The starting design is a nanobody of 120 residues, modelled against a recombinase family protein from Bacillaceae.

Target sequence: MIGIYVRSANKDDGQMKKQLNECYKLIKNEPVKEYVDIGEKGFQNNFPVAFQELNVDIGKGLIKKVICHSPDRISRNKTDIQMFVLHCQRNGVDLQFVDGTNVMMLL

Starting design: QVQLVETGGGLVQAGGSLRLSCAASGNGIDDYIMGWFRQAPGKQRELVAAIVDAGRILYADSVKGRFTISRDNTKGSVYLQMNSLKPEDTAVYYCAALEDLFRLGNWDYWGRGTQVTVSS

The predicted pose of the binder on its target:
């Protein structure tokens, strides 16, 4: 199953739909689960809820590929992005960014 | 059950050094991913450094080359050596432990934090 991860600060700015549309262009007739986080991260939140569910599902072997628009949709912090890349690698999950970022260059 | 206690915080002038220590205890703690987070006033908490395994250590770009994370499993301790400190390094520093990467967004255990203040 392919996981799409989408994060937007605001539901009304159309950013969620734009990210989804771009991610779906990379998918042919495969089952998809959408992981969508909307809203600001507060001081008390480490990671958004859908991202946490995605990490759990990756660890369970439910996801074979993750598509996300760009690394900054995961986090503004490079070390958080790198930890996610390592999580994908340990579970044999292919990670692809629509913006063309080379995953290996993030490590 | 894991317990984490940070020490070594304090006030230091810019250009100075501090060494933070984290006393880590609990069953299986040697297999945990260990990290240091910091939170500056009005900012989100960020991962500064992590030991993922024996061959993989991560640093935030803002501290790379100045900070060194290390681990002594015989003492149950994790250290953060902070050199060439800058005022922007001022924050509360937290030790944290993560059993497995599938919990990446929700680290399992946290210390209470230790204040580091760098004056110009």

All structures and outcomes here come from a prediction model, not from measurement. Residues are numbered sequentially along each chain, without antibody numbering.

The nanobody sits mainly on a target helix. Its V52, R56 and L58 in CDR2 and L101, L104 and W107 in CDR3 cover a patch around target M83 and L86. Binder D53 forms a salt bridge with target R90. From the framework, D61 pairs with target K78, and L47 makes a backbone hydrogen bond to target T79. Each candidate is compared with the parent, the best design so far.

The first candidate swaps L to V at position 104 and G to T at position 105, in CDR3. The leucine packs against target M83 and F84, while the glycine grazes target N46, F47 and Q52. It ranks worse, and the model cannot place it confidently. Lost reach at 104 or crowding at 105 could be responsible.

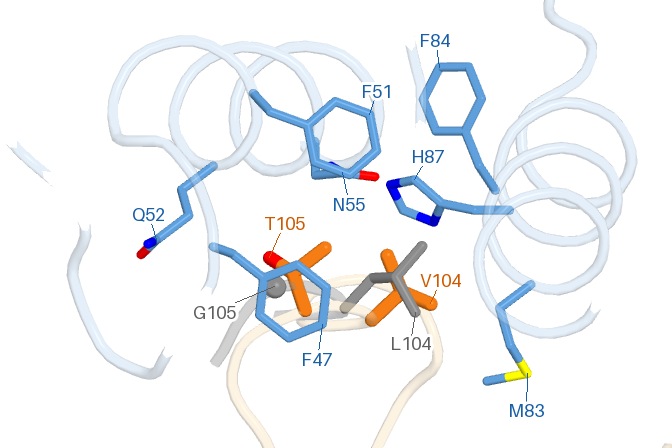
Swaps at 104 and 105 near target Q52, M83 and F84, with old side chains gray, new ones orange and target residues blue. Throughout, dashed lines are the polar contacts of just the one model drawn; some don't hold up in repeat predictions, and the text doesn't count them.

Next comes V to Y at position 52, where the CDR2 valine rests on target M83 and L86. By the model, binding is less likely. No reliable pose emerges, perhaps because the ring is too large for the space.

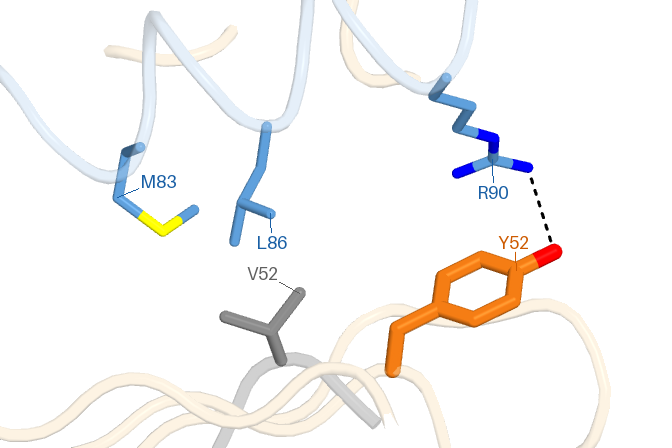
V to Y at position 52, with target M83, L86 and R90.

In CDR3, L to S at position 98 is paired with F to R at position 102. The leucine only brushes target M83, as the phenylalanine does target N55, V56, G59 and H87. The pair ranks worse. With the placement uncertain, neither swap can be singled out.

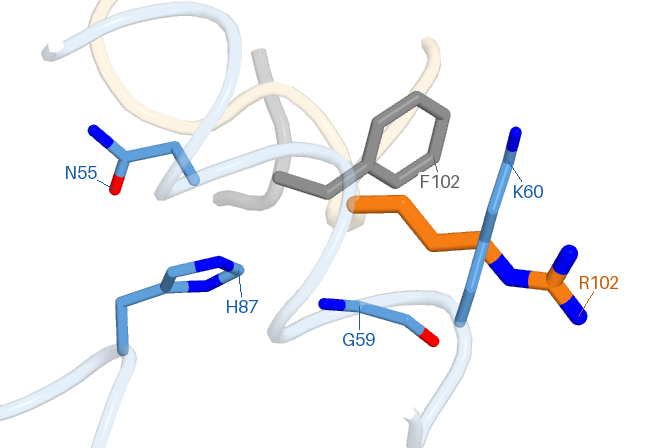
F to R at position 102, with target N55, G59, K60 and H87.

R to K at position 56 changes a CDR2 residue lying against target L86. This candidate ranks far better and becomes the parent. The lysine only skims target L86, R90 and L107. Elsewhere, binder L104 gains packing on target N55 and binder G105 a backbone hydrogen bond to target Q52, while binder L101 leaves target R90. A smaller cationic group near R90 may let the nanobody settle differently, benefiting CDR3.

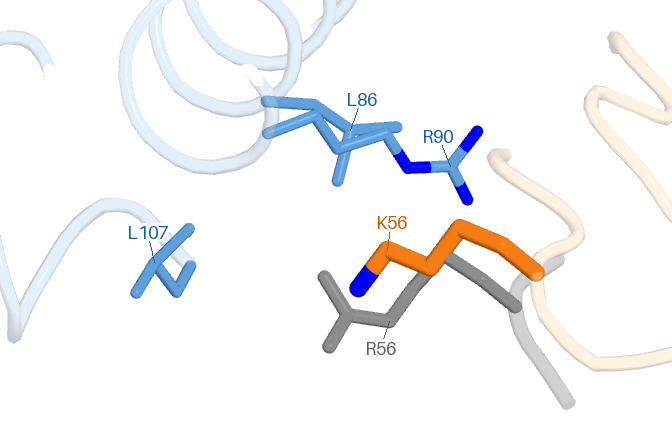
R to K at position 56, with target L86, R90 and L107.

The next candidate combines F to L at position 102 with L to I at position 104. In this parent, F102 packs on target V56, and L104 touches target N55, M83 and F84, its backbone hydrogen bonding to N55. The ranking is far worse, with no dependable pose. Both sites stay hydrophobic, so shape may be what matters.

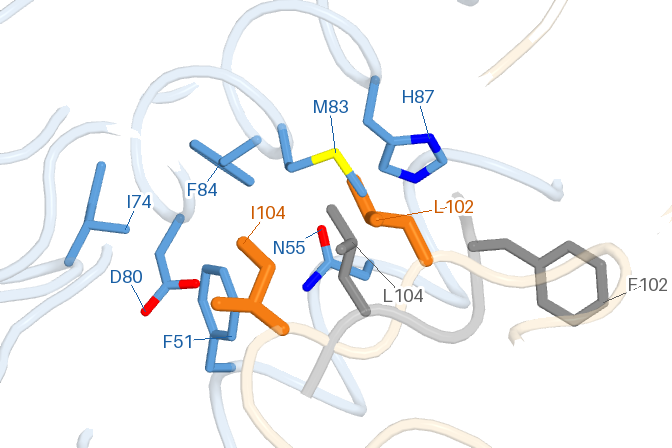
Swaps at 102 and 104 laid onto the earlier design's pose, with target N55, M83, F84 and H87.

L to Y at position 58 replaces a CDR2 side chain nestled against target Q82 and M83. The model finds this candidate far less likely to bind and settles on no pose. A rigid ring may fit poorly against the helix.

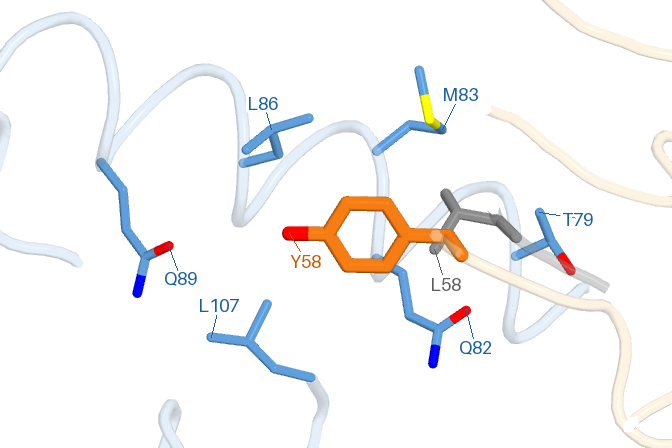
L to Y at position 58, with target T79, Q82, M83 and L86.

Two glycines change together: G to N at position 28 in CDR1, and G to Y at position 105. The first has no steady target contact, while the second hydrogen bonds through its backbone to target Q52. The result ranks far worse. N28 stays uninvolved. Y105 packs on target F47, P48, F51 and D80 and hydrogen bonds to the backbone of target I74, but the backbone bonds to target Q52, N55 and T79 vanish. The tyrosine probably makes its contacts by displacing the nanobody, though its effect is not isolated.

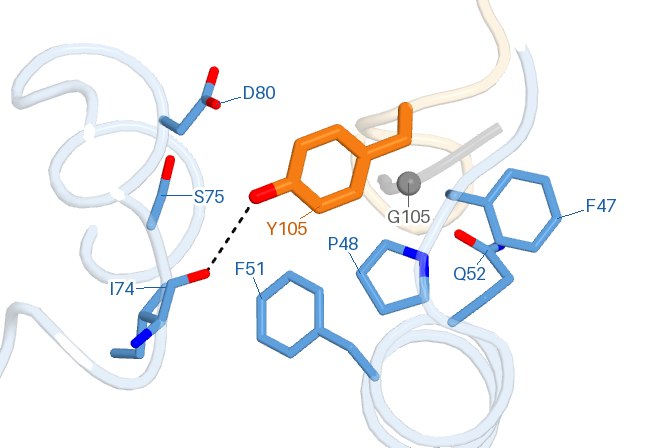
G to Y at position 105, with target F47, P48, F51, Q52, I74 and D80.

L to F at position 58 again alters the leucine on target Q82 and M83. It ranks far worse, without a trustworthy pose. Since phenylalanine lacks tyrosine's hydroxyl, the ring itself looks like the problem.

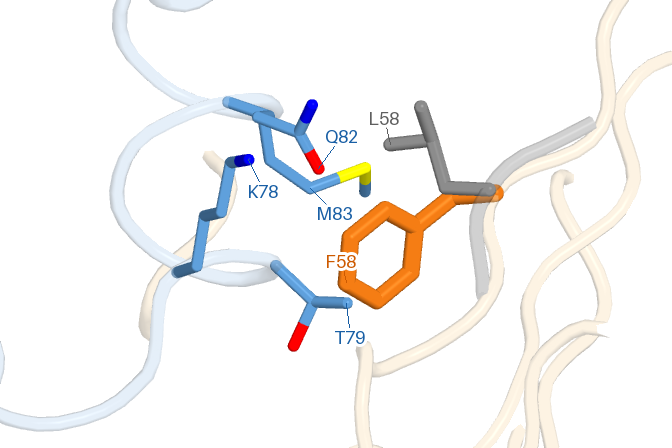
L to F at position 58 laid onto the earlier design's pose, with target T79, Q82 and M83.

L to I at position 101 reshapes the CDR3 residue that packs on target M83, L86 and H87. Predicted binding becomes far less likely, and the pose is unresolved. Isoleucine branches closer to the backbone, which may spoil a close fit.

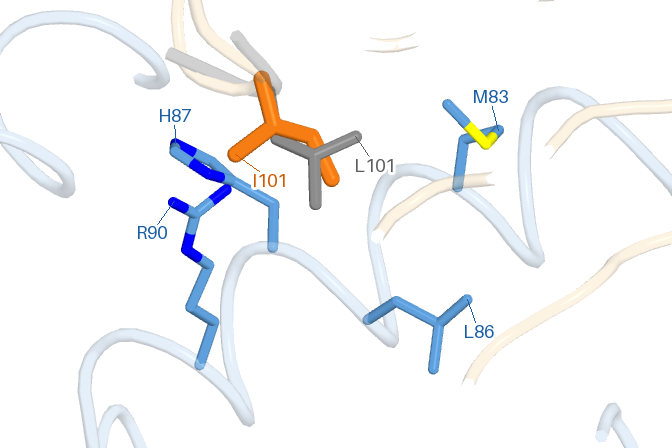
L to I at position 101, with target M83, L86, H87 and R90.

L to Y at position 101 puts a ring in place of that same leucine. This candidate ranks far worse. The tyrosine keeps target M83, L86 and H87 and adds R90, but binder L47 and L104 lose their backbone bonds to target T79 and N55. The extra bulk seems to shift the rest of the interface.

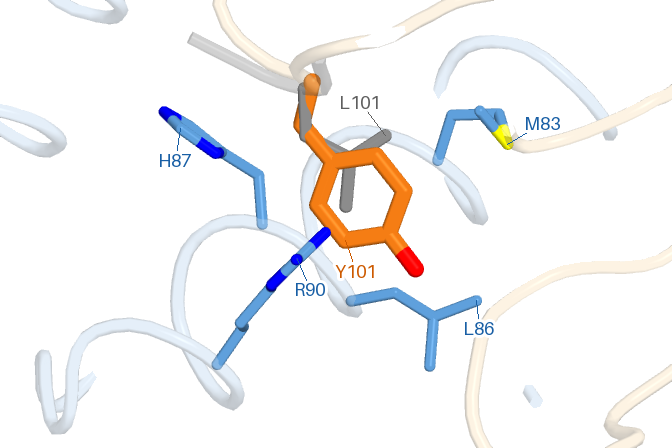
L to Y at position 101, with target M83, L86, H87 and R90.

F to N at position 102 exchanges the ring on target V56 for a small amide. It ranks better and is the new parent. The asparagine lies against target H87 instead. A compact polar group may suit this edge of the patch, near target N55 and H87.

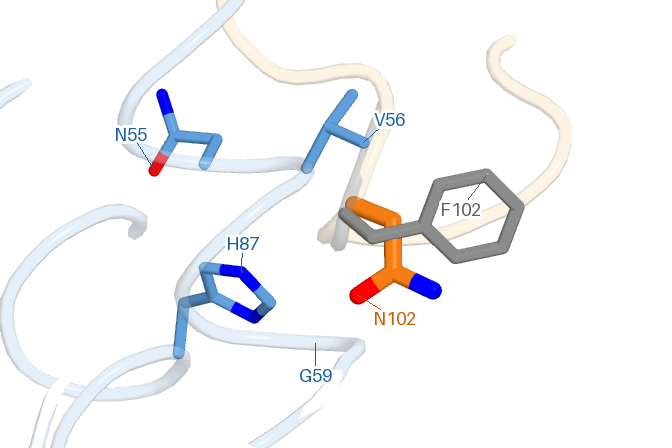
F to N at position 102, with target N55, V56, G59 and H87.

L to F at position 98 comes with L to D at position 104. L98 just reaches target M83, whereas L104 packs on target N55, M83, F84 and H87 and makes a backbone bond to N55. By the model, binding is far less likely. F98 packs on target M83, but D104 retains none of the old contacts and lies on target Q52. Binder V52 and L101 also lose target L86. A charge on the hydrophobic patch is a plausible cause, though both swaps may contribute.

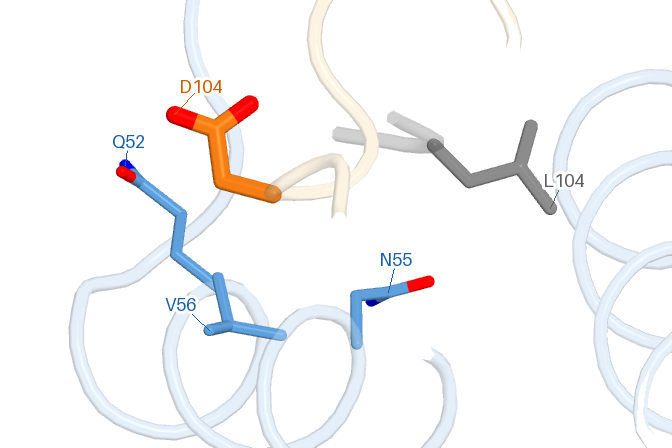
L to D at position 104, with the old binder laid onto the new pose, beside target Q52, N55 and V56.

In CDR2, L to I at position 58 joins Y to V at position 59. The leucine now packs on target T79, Q82 and M83, and the tyrosine grazes T79. The pair ranks better, and both swaps carry forward. I58 keeps the leucine's partners, V59 brushes target T79 and Q82, and binder L47 gains packing on target M83. The nanobody may sit more snugly, but neither swap can take the credit alone.

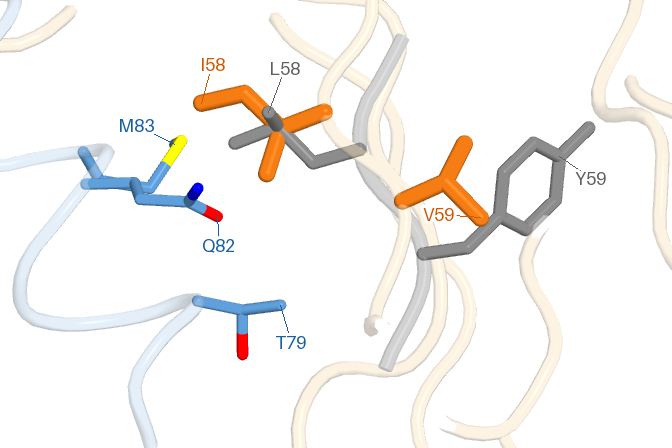
Swaps at 58 and 59, with target T79, Q82 and M83.

Another candidate makes D to N at position 53 and L to D at position 101. The aspartate holds the salt bridge to target R90, and the leucine rests on target L86 and H87. It ranks far worse and cannot be placed with confidence. Neutralizing the salt bridge and putting a charge beside target L86 could each be costly.

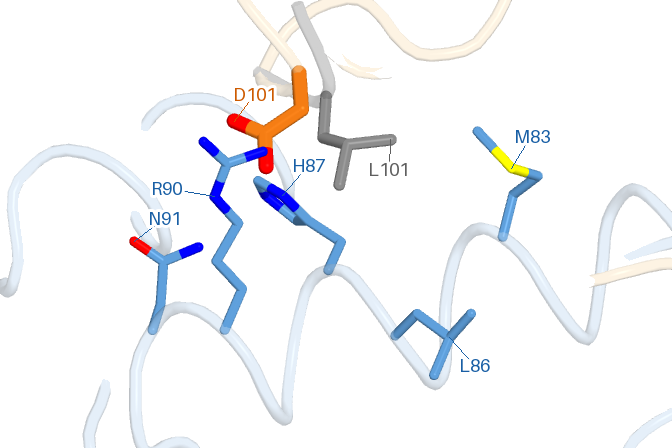
L to D at position 101, with target M83, L86, H87 and R90.

L to I at position 104 now appears alone. The leucine packs on target N55, M83 and H87, with its backbone bonded to N55. The model rates binding far less likely. Isoleucine keeps M83 and H87 but loses N55, and binder G105 loses its bond to target Q52, although binder N102 gains one to target H87. Branching near the backbone probably distorts this stretch of loop.

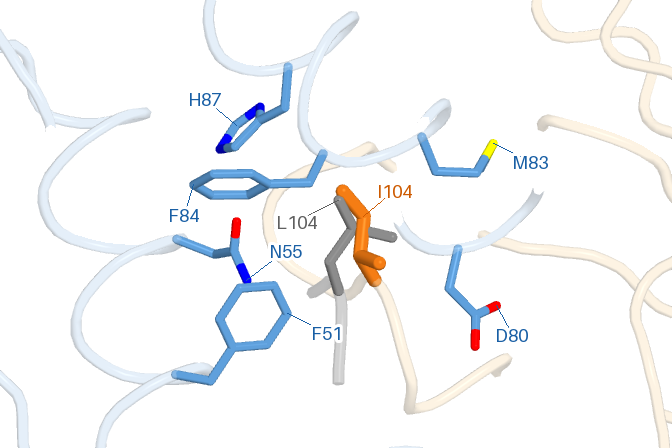
L to I at position 104, with target N55, M83, F84 and H87.

A to M at position 50 lengthens a CDR2 residue that scarcely meets target M83. The candidate ranks far worse. Methionine packs on M83, but binder V52 loses that contact, and the backbone bonds to target T79 and N55 disappear. The longer chain appears to act as a wedge.

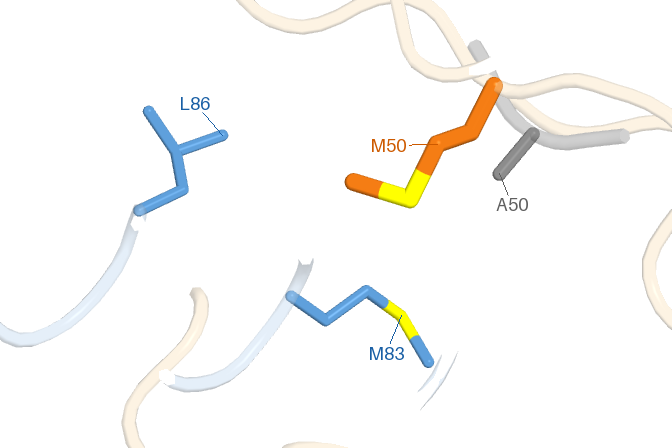
A to M at position 50, with target M83 and L86.

L to S at position 98, this time on its own, removes a leucine in only glancing contact with target M83. It ranks far worse, with no convincing pose. So light a contact does not explain this; the leucine may instead support the shape of CDR3.

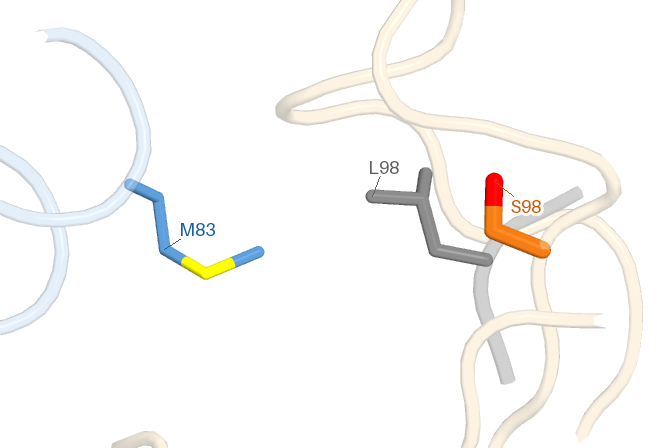
L to S at position 98, with target M83.

N to I at position 102 replaces an asparagine that, in this parent, only skims target Q52, N55, V56, G59 and H87. Binding is far less likely by the model. Isoleucine packs on target V56 and G59, and binder V52 gains a backbone bond to target R90. However, binder L47 and V52 lose target M83, and the bond to target T79 goes. Hydrophobic packing at this edge may pull the nanobody out of position.

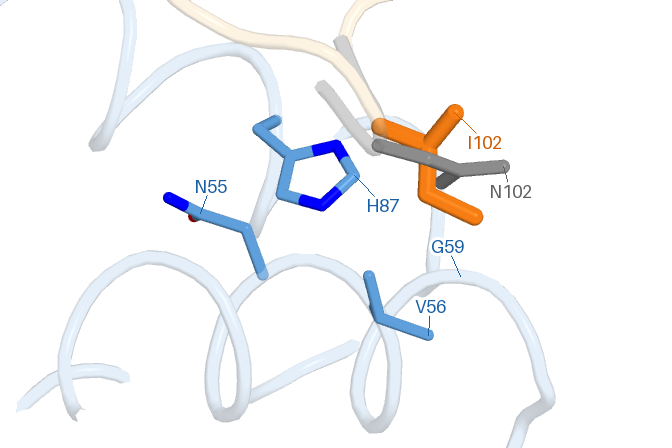
N to I at position 102, with target N55, V56, G59 and H87.

The best design overall carries R to K at position 56, L to I at position 58, Y to V at position 59 and F to N at position 102. It ranks far better than the start, and its predicted interface is confident.

Final design: QVQLVETGGGLVQAGGSLRLSCAASGNGIDDYIMGWFRQAPGKQRELVAAIVDAGKIIVADSVKGRFTISRDNTKGSVYLQMNSLKPEDTAVYYCAALEDLNRLGNWDYWGRGTQVTVSS

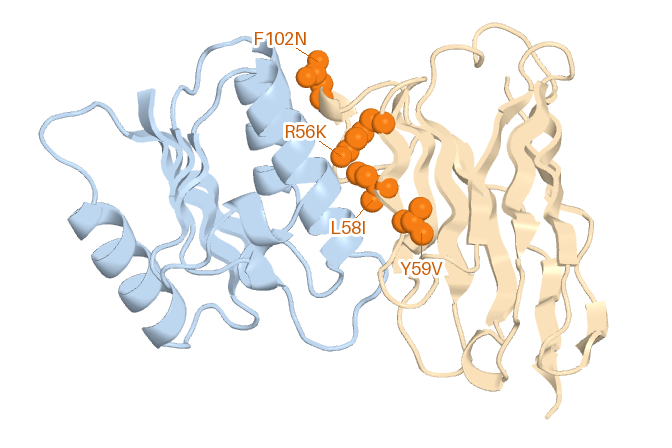
The whole final complex, with the target pale blue, the binder pale orange and side chains that differ from the start as orange spheres.

The predictions favor a close hydrophobic fit around target M83, L86 and H87, supplied by binder L47, V52, I58, L101, L104 and W107. Leucine is preferred at 101 and 104, even over isoleucine, and position 58 takes an aliphatic chain rather than a ring. Polar contacts surround this core: binder D53 and D61 pair with target R90 and K78, binder Q44 hydrogen bonds to target R76, and the backbones of binder L47, L104 and G105 bond to target T79, N55 and Q52.

At the edges, the model favors lysine over arginine at binder position 56 and asparagine over phenylalanine or isoleucine at 102. It also favors keeping binder A50 small and L98 in place and, on evidence from paired swaps only, glycine at 105 and no acid at 101 or 104. The main thing to avoid is added bulk at binder positions 50, 52, 58 and 101, since new packing does not help the prediction when it costs the surrounding backbone hydrogen bonds.